Refining a minibinder against a bacterial ParB/Sulfiredoxin domain-containing protein

The starting design was a 68-residue minibinder that met its target, a bacterial ParB/Sulfiredoxin domain-containing protein, with its fourth strand, the following loop and a helix. All structures and effects described here came from a prediction model, and real binding may differ.

Target sequence: MSKKYIELPVKDWPNFEMSWDLTASAQHFSDDGISQDDFSLAYKEPLLIAWVKMHELDNALYGHSIRKKEEIWSIGCKDKVAKVIAYCVENKQMTPAHIQPHKSLNAITIIGGNHRLAVCRALELEIIPVLIERIYENDLKNIINVDRVEEAI

Starting binder: MEREFRLSDKILAKVALFEGYARVKVYYVKEDGTIERLIRSFNIYDPNISFEEVYELLKDMFPSLEKR

Co-folded model of the target and the binder:
Amino acid sequence: MSKKYIELPVKDWPNFEMSWDLTASAQHFSDDGISQDDFSLAYKEPLLIAWVKMHELDNALYGHSIRKKEEIWSIGCKDKVAKVIAYCVENKQMTPAHIQPHKSLNAITIIGGNHRLAVCRALELEIIPVLIERIYENDLKNIINVDRVEEAI
Amino acid sequence: MEREFRLSDKILAKVALFEGYARVKVYYVKEDGTIERLIRSFNIYDPNISFEEVYELLKDMFPSLEKR
Repeated sequence: MSKKYIELPVKDWPNFEMSWDLTASAQHFSDDGISQDDFSLAYKEPLLIAWVKMHELDNALYGHSIRKKEEIWSIGCKDKVAKVIAYCVENKQMTPAHIQPHKSLNAITIIGGNHRLAVCRALELEIIPVLIERIYENDLKNIINVDRVEEAI
Repeated sequence: MEREFRLSDKILAKVALFEGYARVKVYYVKEDGTIERLIRSFNIYDPNISFEEVYELLKDMFPSLEKR
């Protein structure tokens, strides 16, 4: 049961490491509320995996989007944060978050995976994978430094 | 509180503002306005975001989608 993690300070979390599912077949899990079939229709090809610095991503988020590690229990649904923690404690692979760069705004929005990013932030991970459409790869690179880009497995 | 934004003749967004976030759902629509399928479903966790700011993000996002 994941509820035991709700509002638990990070220092009291069980030890775990984030393990990432980099397969194309799992990408639909990043977009909450979209079926696998609708995801496949919306995205005609697998999303790319971009490895980015967490602090650069956070600095580029649009407006006042939640981005501080201290805000982890203030993001929308505490149950979802707790479920991410439980998932990771069970050594399961997590689909990366899906992001959208906005060239004209020099900013990034999170399309899916807000709660897993909140956990990444709380763990102070330096470099994380994110999903991005191929057509936006160059736009992302113009906003933040991208360590590498790779195809999904 | 909810608003609809027609981003093109093929793309409709439904935006609801809640305490602490905006919920955004984006659809392909047929010419007669009926929803064909869901394209995007996401929340923007910005406690002060307005409908106008969400629209600004959507306009920037969806010119590219019309080319698909």

The binder's strand lay against target I34, L41 and I111. In the loop, Y45 formed a backbone-to-backbone hydrogen bond with target I66, while the helix covered target Y62, H102, L105 and Y136. Each variant was built on the working design, the best so far, and compared with it. Replacements always refer to binder residues.

The first variant was I49Y+L57T, written here as I49→Y + L57→T. Loop residue I49 had rested on target Y62, and helix residue L57 on target Y62, H102, L105 and T109. The pair ranked far worse. Both new side chains touched Y62, threonine with a hydrogen bond, but T57 missed leucine's other three partners, probably leaving that pocket underfilled.

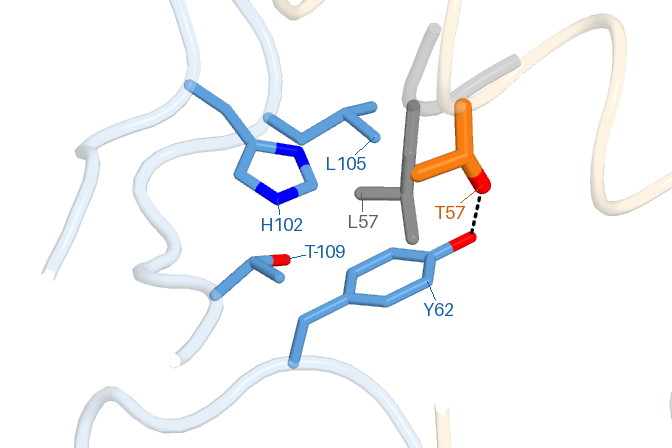
L57→T by target Y62, H102, L105 and T109, with the old side chain gray, the new one orange and target residues blue. These views use one predicted model apiece and draw its polar contacts as dashes; only those that persist from model to model count as bonds in the text.

In I39→V + D46→S, strand residue I39 had only grazed target I34 and A42, whereas loop residue D46 had packed against target H64 and S65 and hydrogen-bonded to the H64 backbone. Predicted affinity was lower. V39 settled against target A42, but serine lost the backbone bond, perhaps for lack of reach.

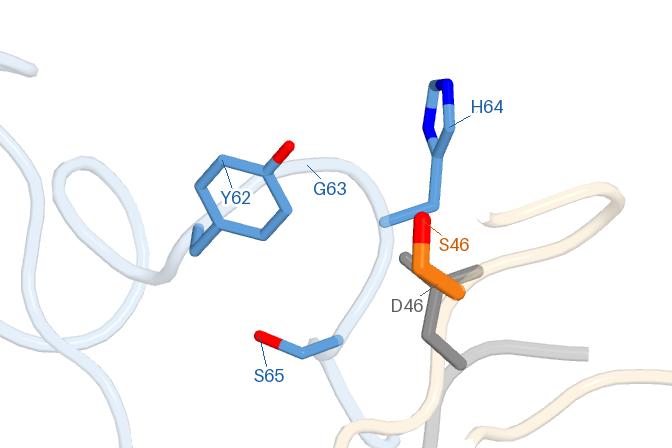
D46→S near target Y62, G63, H64 and S65.

L57→K + S64→R altered the helix at the pocket leucine and at a serine touching target Y136. This was computed to be highly unfavorable. The model could not place the binder reliably, so burying a charge in leucine's pocket is only a plausible cause.

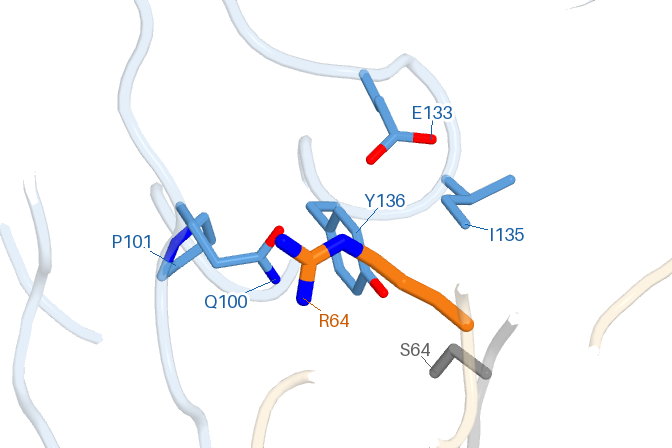
S64→R, overlaid on the earlier pose, near target E133, I135 and Y136.

N43→D + S64→N changed the same serine and a strand asparagine that brushed target I110 and N114. The variant ranked better and became the working design. The D43 backbone hydrogen-bonded to target N114, while N64 touched target I135 and hydrogen-bonded to Y136. Asparagine's longer reach may have helped, though either replacement could be responsible.

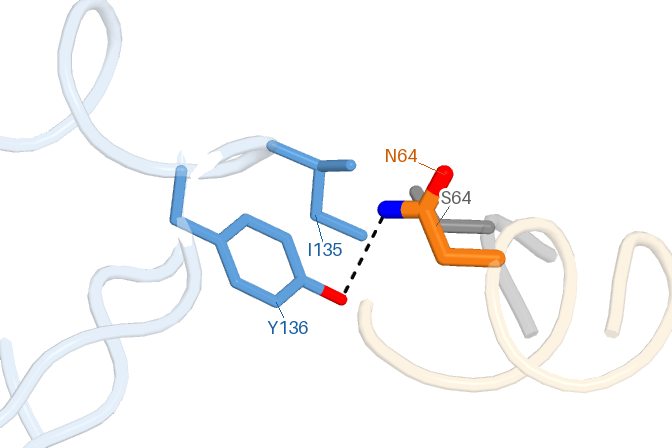
S64→N beside target I135 and Y136.

P47→D + L57→K combined the pocket leucine with a loop proline that had faint contact with target H64 and I66. It was predicted to diminish binding sharply. Again no dependable pose emerged, and the lysine common to both cases was the likelier cause.

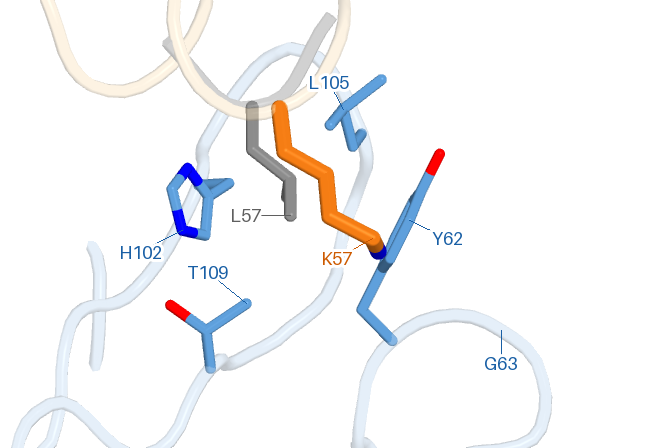
L57→K, overlaid on the earlier pose, near target Y62, H102, L105 and T109.

D46→S then appeared alone, replacing the aspartate bonded to the target's H64 backbone. Predicted affinity was far lower. Serine merely skimmed target G63 and S65, and the backbone bonds from binder D43 and Y45 also vanished, suggesting that aspartate steadied the whole loop.

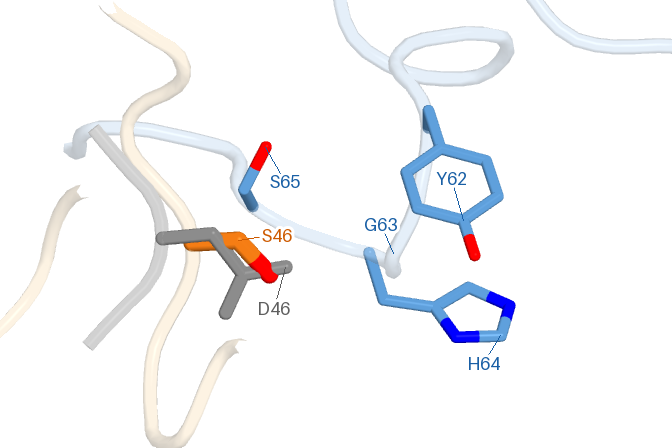
D46→S beside target G63, H64 and S65.

In I44→T + E53→A, the strand isoleucine had scarcely reached target S65, and the helix glutamate had leaned on target Y62. The result ranked much worse. With the binder's placement uncertain, contacts could not explain why.

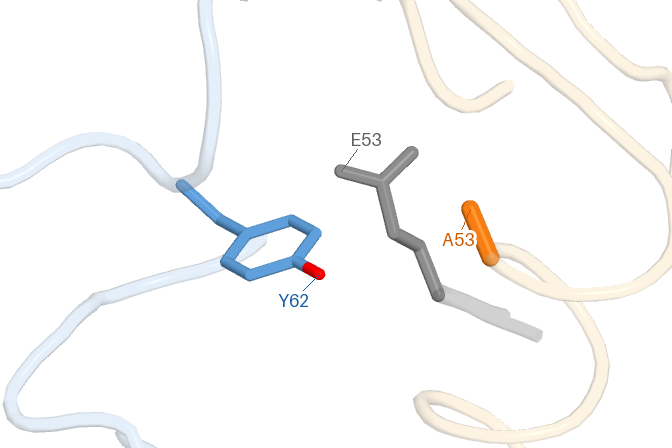
E53→A beside target Y62.

S41→H + D60→L replaced a strand serine touching target I34 and a helix aspartate hydrogen-bonded to target H102 and S104, including the S104 backbone. The combination was computed to be strongly unfavorable. The binder shifted, with H41 bonding to the backbone of target D32 and L60 touching only target L105. Leucine's side chain cannot accept hydrogen bonds, which probably cost the helix an anchor.

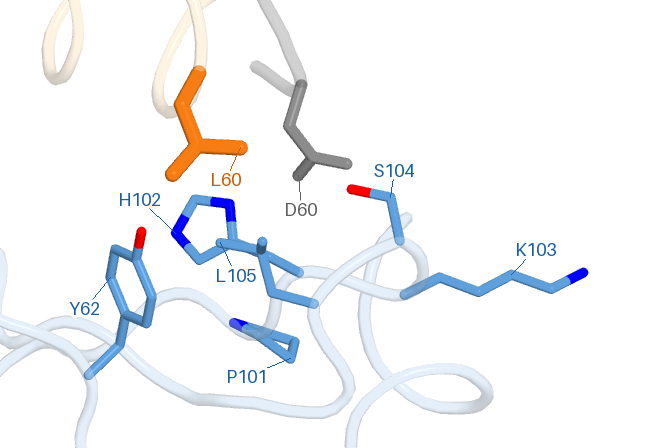
D60→L near target H102, S104 and L105.

L38→V + N48→E involved a strand leucine on target I34 and a loop asparagine at the fringe of target H64. It was predicted to boost binding, and both replacements were kept. V38 retained I34 and added a backbone hydrogen bond to target D38, while E48 packed against H64. A closer-seated strand or glutamate's extra length could account for the gain.

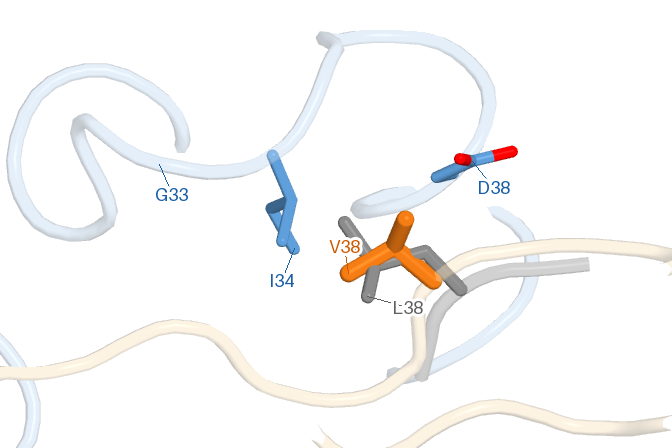
L38→V beside target G33, I34 and D38.

V38→I + K67→R enlarged that valine, which sat by target I34 and D38, and exchanged a helix lysine with no lasting target contact. The ranking was essentially unchanged, and the working design stayed. I38 packed against both target residues without the backbone bond, and R67 remained unengaged. Position 38 seemed to accept either branched side chain.

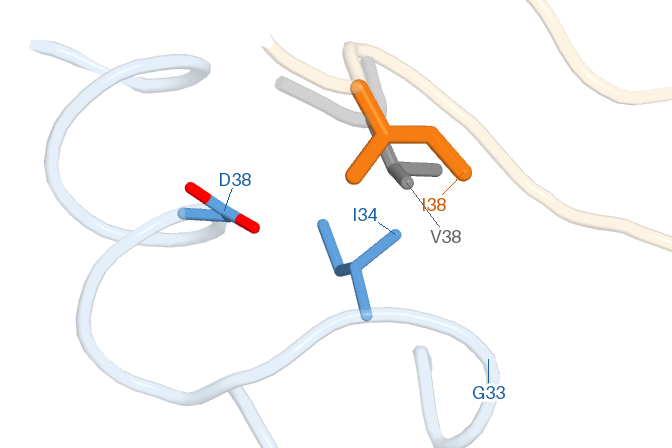
V38→I beside target G33, I34 and D38.

D60→W + K67→Q changed the same lysine and the aspartate bonded to target H102 and S104. Predicted affinity fell steeply. Tryptophan touched target Y62, H102 and L105, but the hydrogen bonds disappeared and the binder moved. Added bulk apparently could not substitute for them.

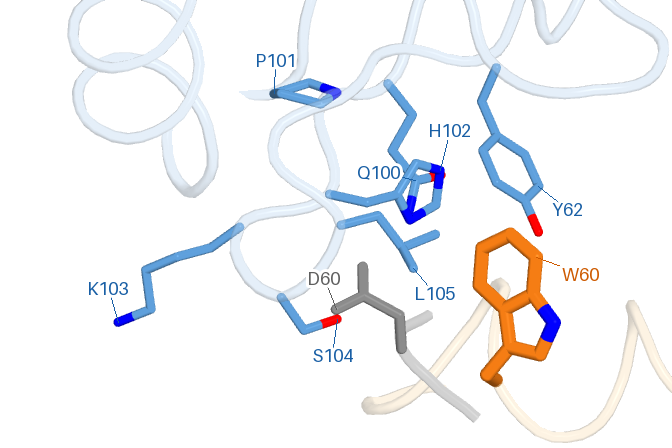
D60→W among target Y62, H102, S104 and L105.

E48→I + D60→T replaced the glutamate on target H64 along with that aspartate. This variant ranked far worse. In a displaced pose, I48 had no stable partner and T60 touched only target L105. Threonine is polar, but may have been too short to bridge H102 and S104.

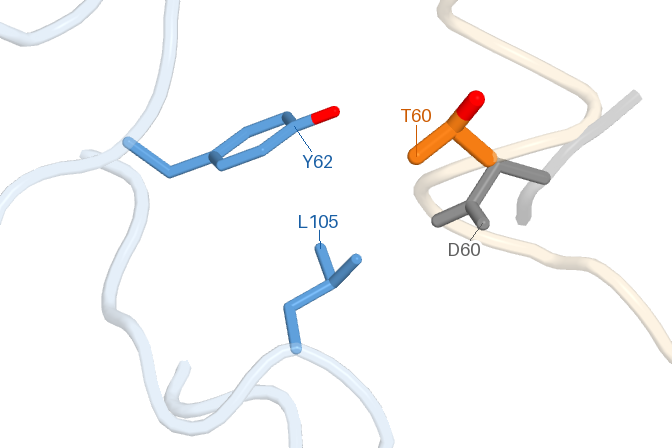
D60→T, with the old binder overlaid on the new pose, near target Y62 and L105.

R40→L replaced a strand arginine that hydrogen-bonded to target Y43 and Q100, formed a salt bridge with target E133 and lay against target I111. The replacement was computed to be favorable and joined the working design. Leucine kept only I111, while binder R68 gained packing on target A42 and a hydrogen bond to Y43. A nonpolar side chain probably suited I111 at less cost in shed water, and R68 still paired with E133.

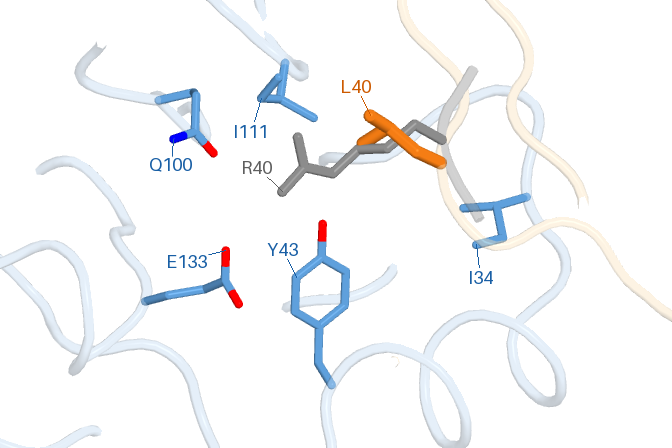
R40→L near target Y43, Q100, I111 and E133.

D46→S + D60→N changed both aspartates, one bonded to the target's H64 backbone and the other to target H102 and S104. Predicted affinity was much lower. The binder shifted, S46 bonded to H64 but not to its backbone, and N60 touched only target L105. Asparagine resembles aspartate in size, so charge may matter at 60, although D46→S was already costly alone.

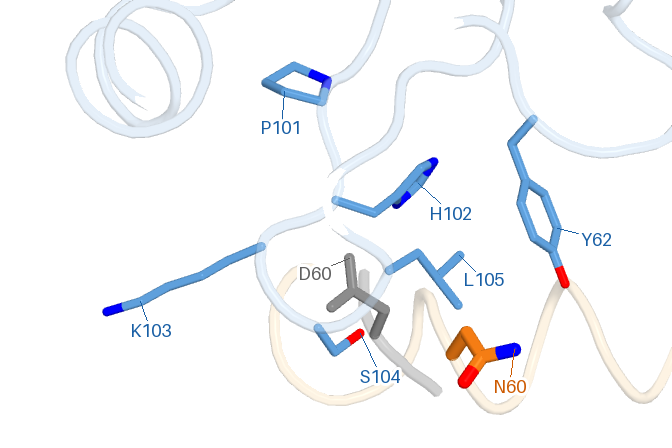
D60→N near target H102, S104 and L105.

E48→K + D60→F reversed the charge of a glutamate now hydrogen-bonded to target H64 and put a ring in place of the aspartate on target H102 and S104. It was predicted to diminish binding greatly. K48 lost steady contact, F60 rested on target L105, and the pose moved, as with every replacement of D60. Losing the carboxylate was again the probable cause.

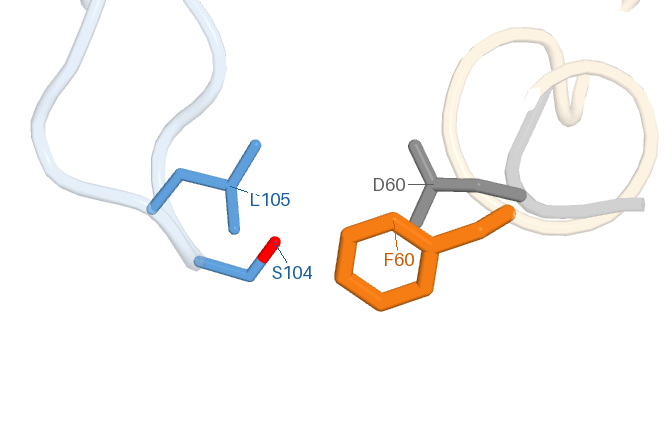
D60→F, with the old binder overlaid on the new pose, near target S104 and L105.

F42→Y + D46→N altered a strand phenylalanine on target I111 and the aspartate on target H64 and S65. The pair ranked far worse. Y42 kept I111 and N46 bonded to H64, but the backbone bonds to target H64 and I66 were lost, pointing to a disturbed loop.

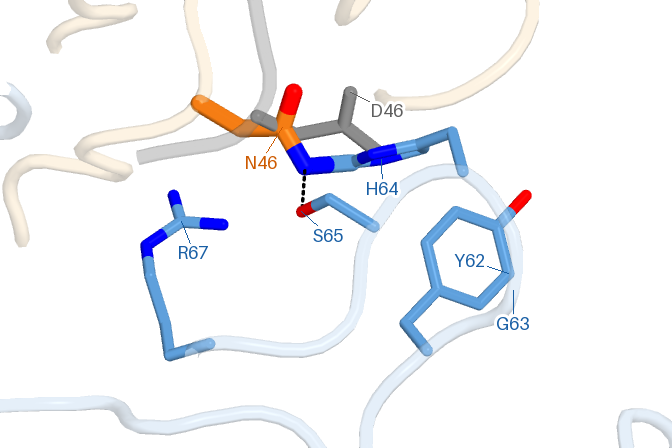
D46→N near target H64, S65 and R67.

D46→N by itself swapped the carboxylate at the target's H64 backbone for an amide. This was computed to be very unfavorable. Asparagine still packed against H64, but its backbone bond to that residue was absent, as were those from binder V38 and Y45. Since both serine and asparagine fell short, the loop seemed to need aspartate's charged hydrogen-bond acceptor.

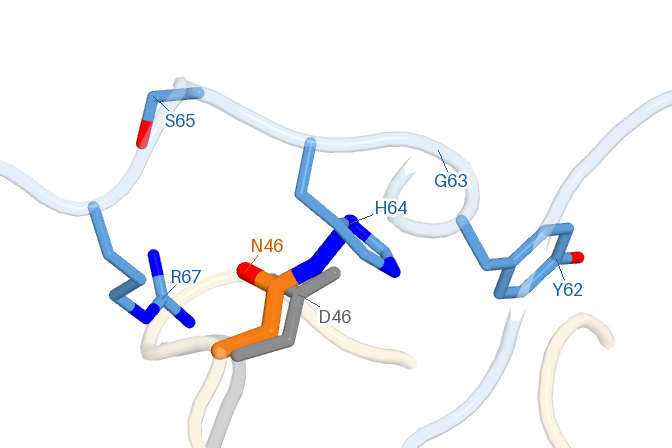
D46→N beside target G63, H64 and S65.

The best design overall carried L38→V + R40→L + N43→D + N48→E + S64→N. It ranked far better than the start, with a confidently modelled interface.

Final binder: MEREFRLSDKILAKVALFEGYARVKVYYVKEDGTIERVILSFDIYDPEISFEEVYELLKDMFPNLEKR

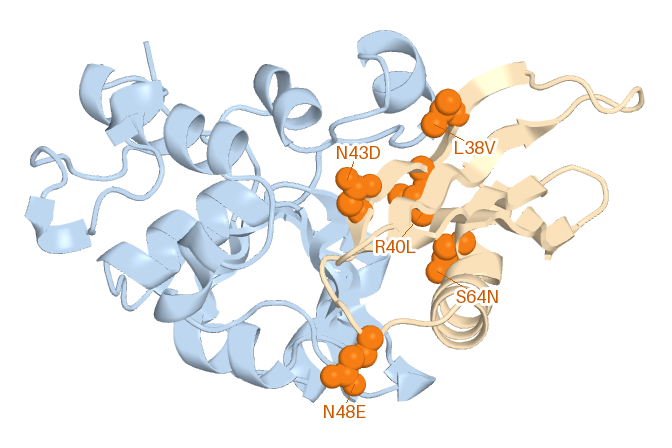
The final complex, with the target pale blue, the binder pale orange and side chains differing from the start as orange spheres.

Against this target, the predictions favor two aspartates in the binder: D46 at the target's H64 backbone, supporting the pairing of binder Y45 with target I66, and D60 at target H102 and S104. They also favor leucine at 57 in the pocket formed by target Y62, H102, L105 and T109. The evidence is firmest for 46, because 57 and 60 changed only alongside other positions.

Along the binder's strand, the predictions favor nonpolar contacts, with valine or isoleucine at 38 against target I34, and L40 and F42 against target I111. At the edges, binder E48 by target H64, N64 by target Y136 and R68 by target E133 supply polar partners, though none was tested alone. They argue against neutralizing either key aspartate, shrinking or charging position 57, and trading the hydrogen bonds at 60 for hydrophobic bulk.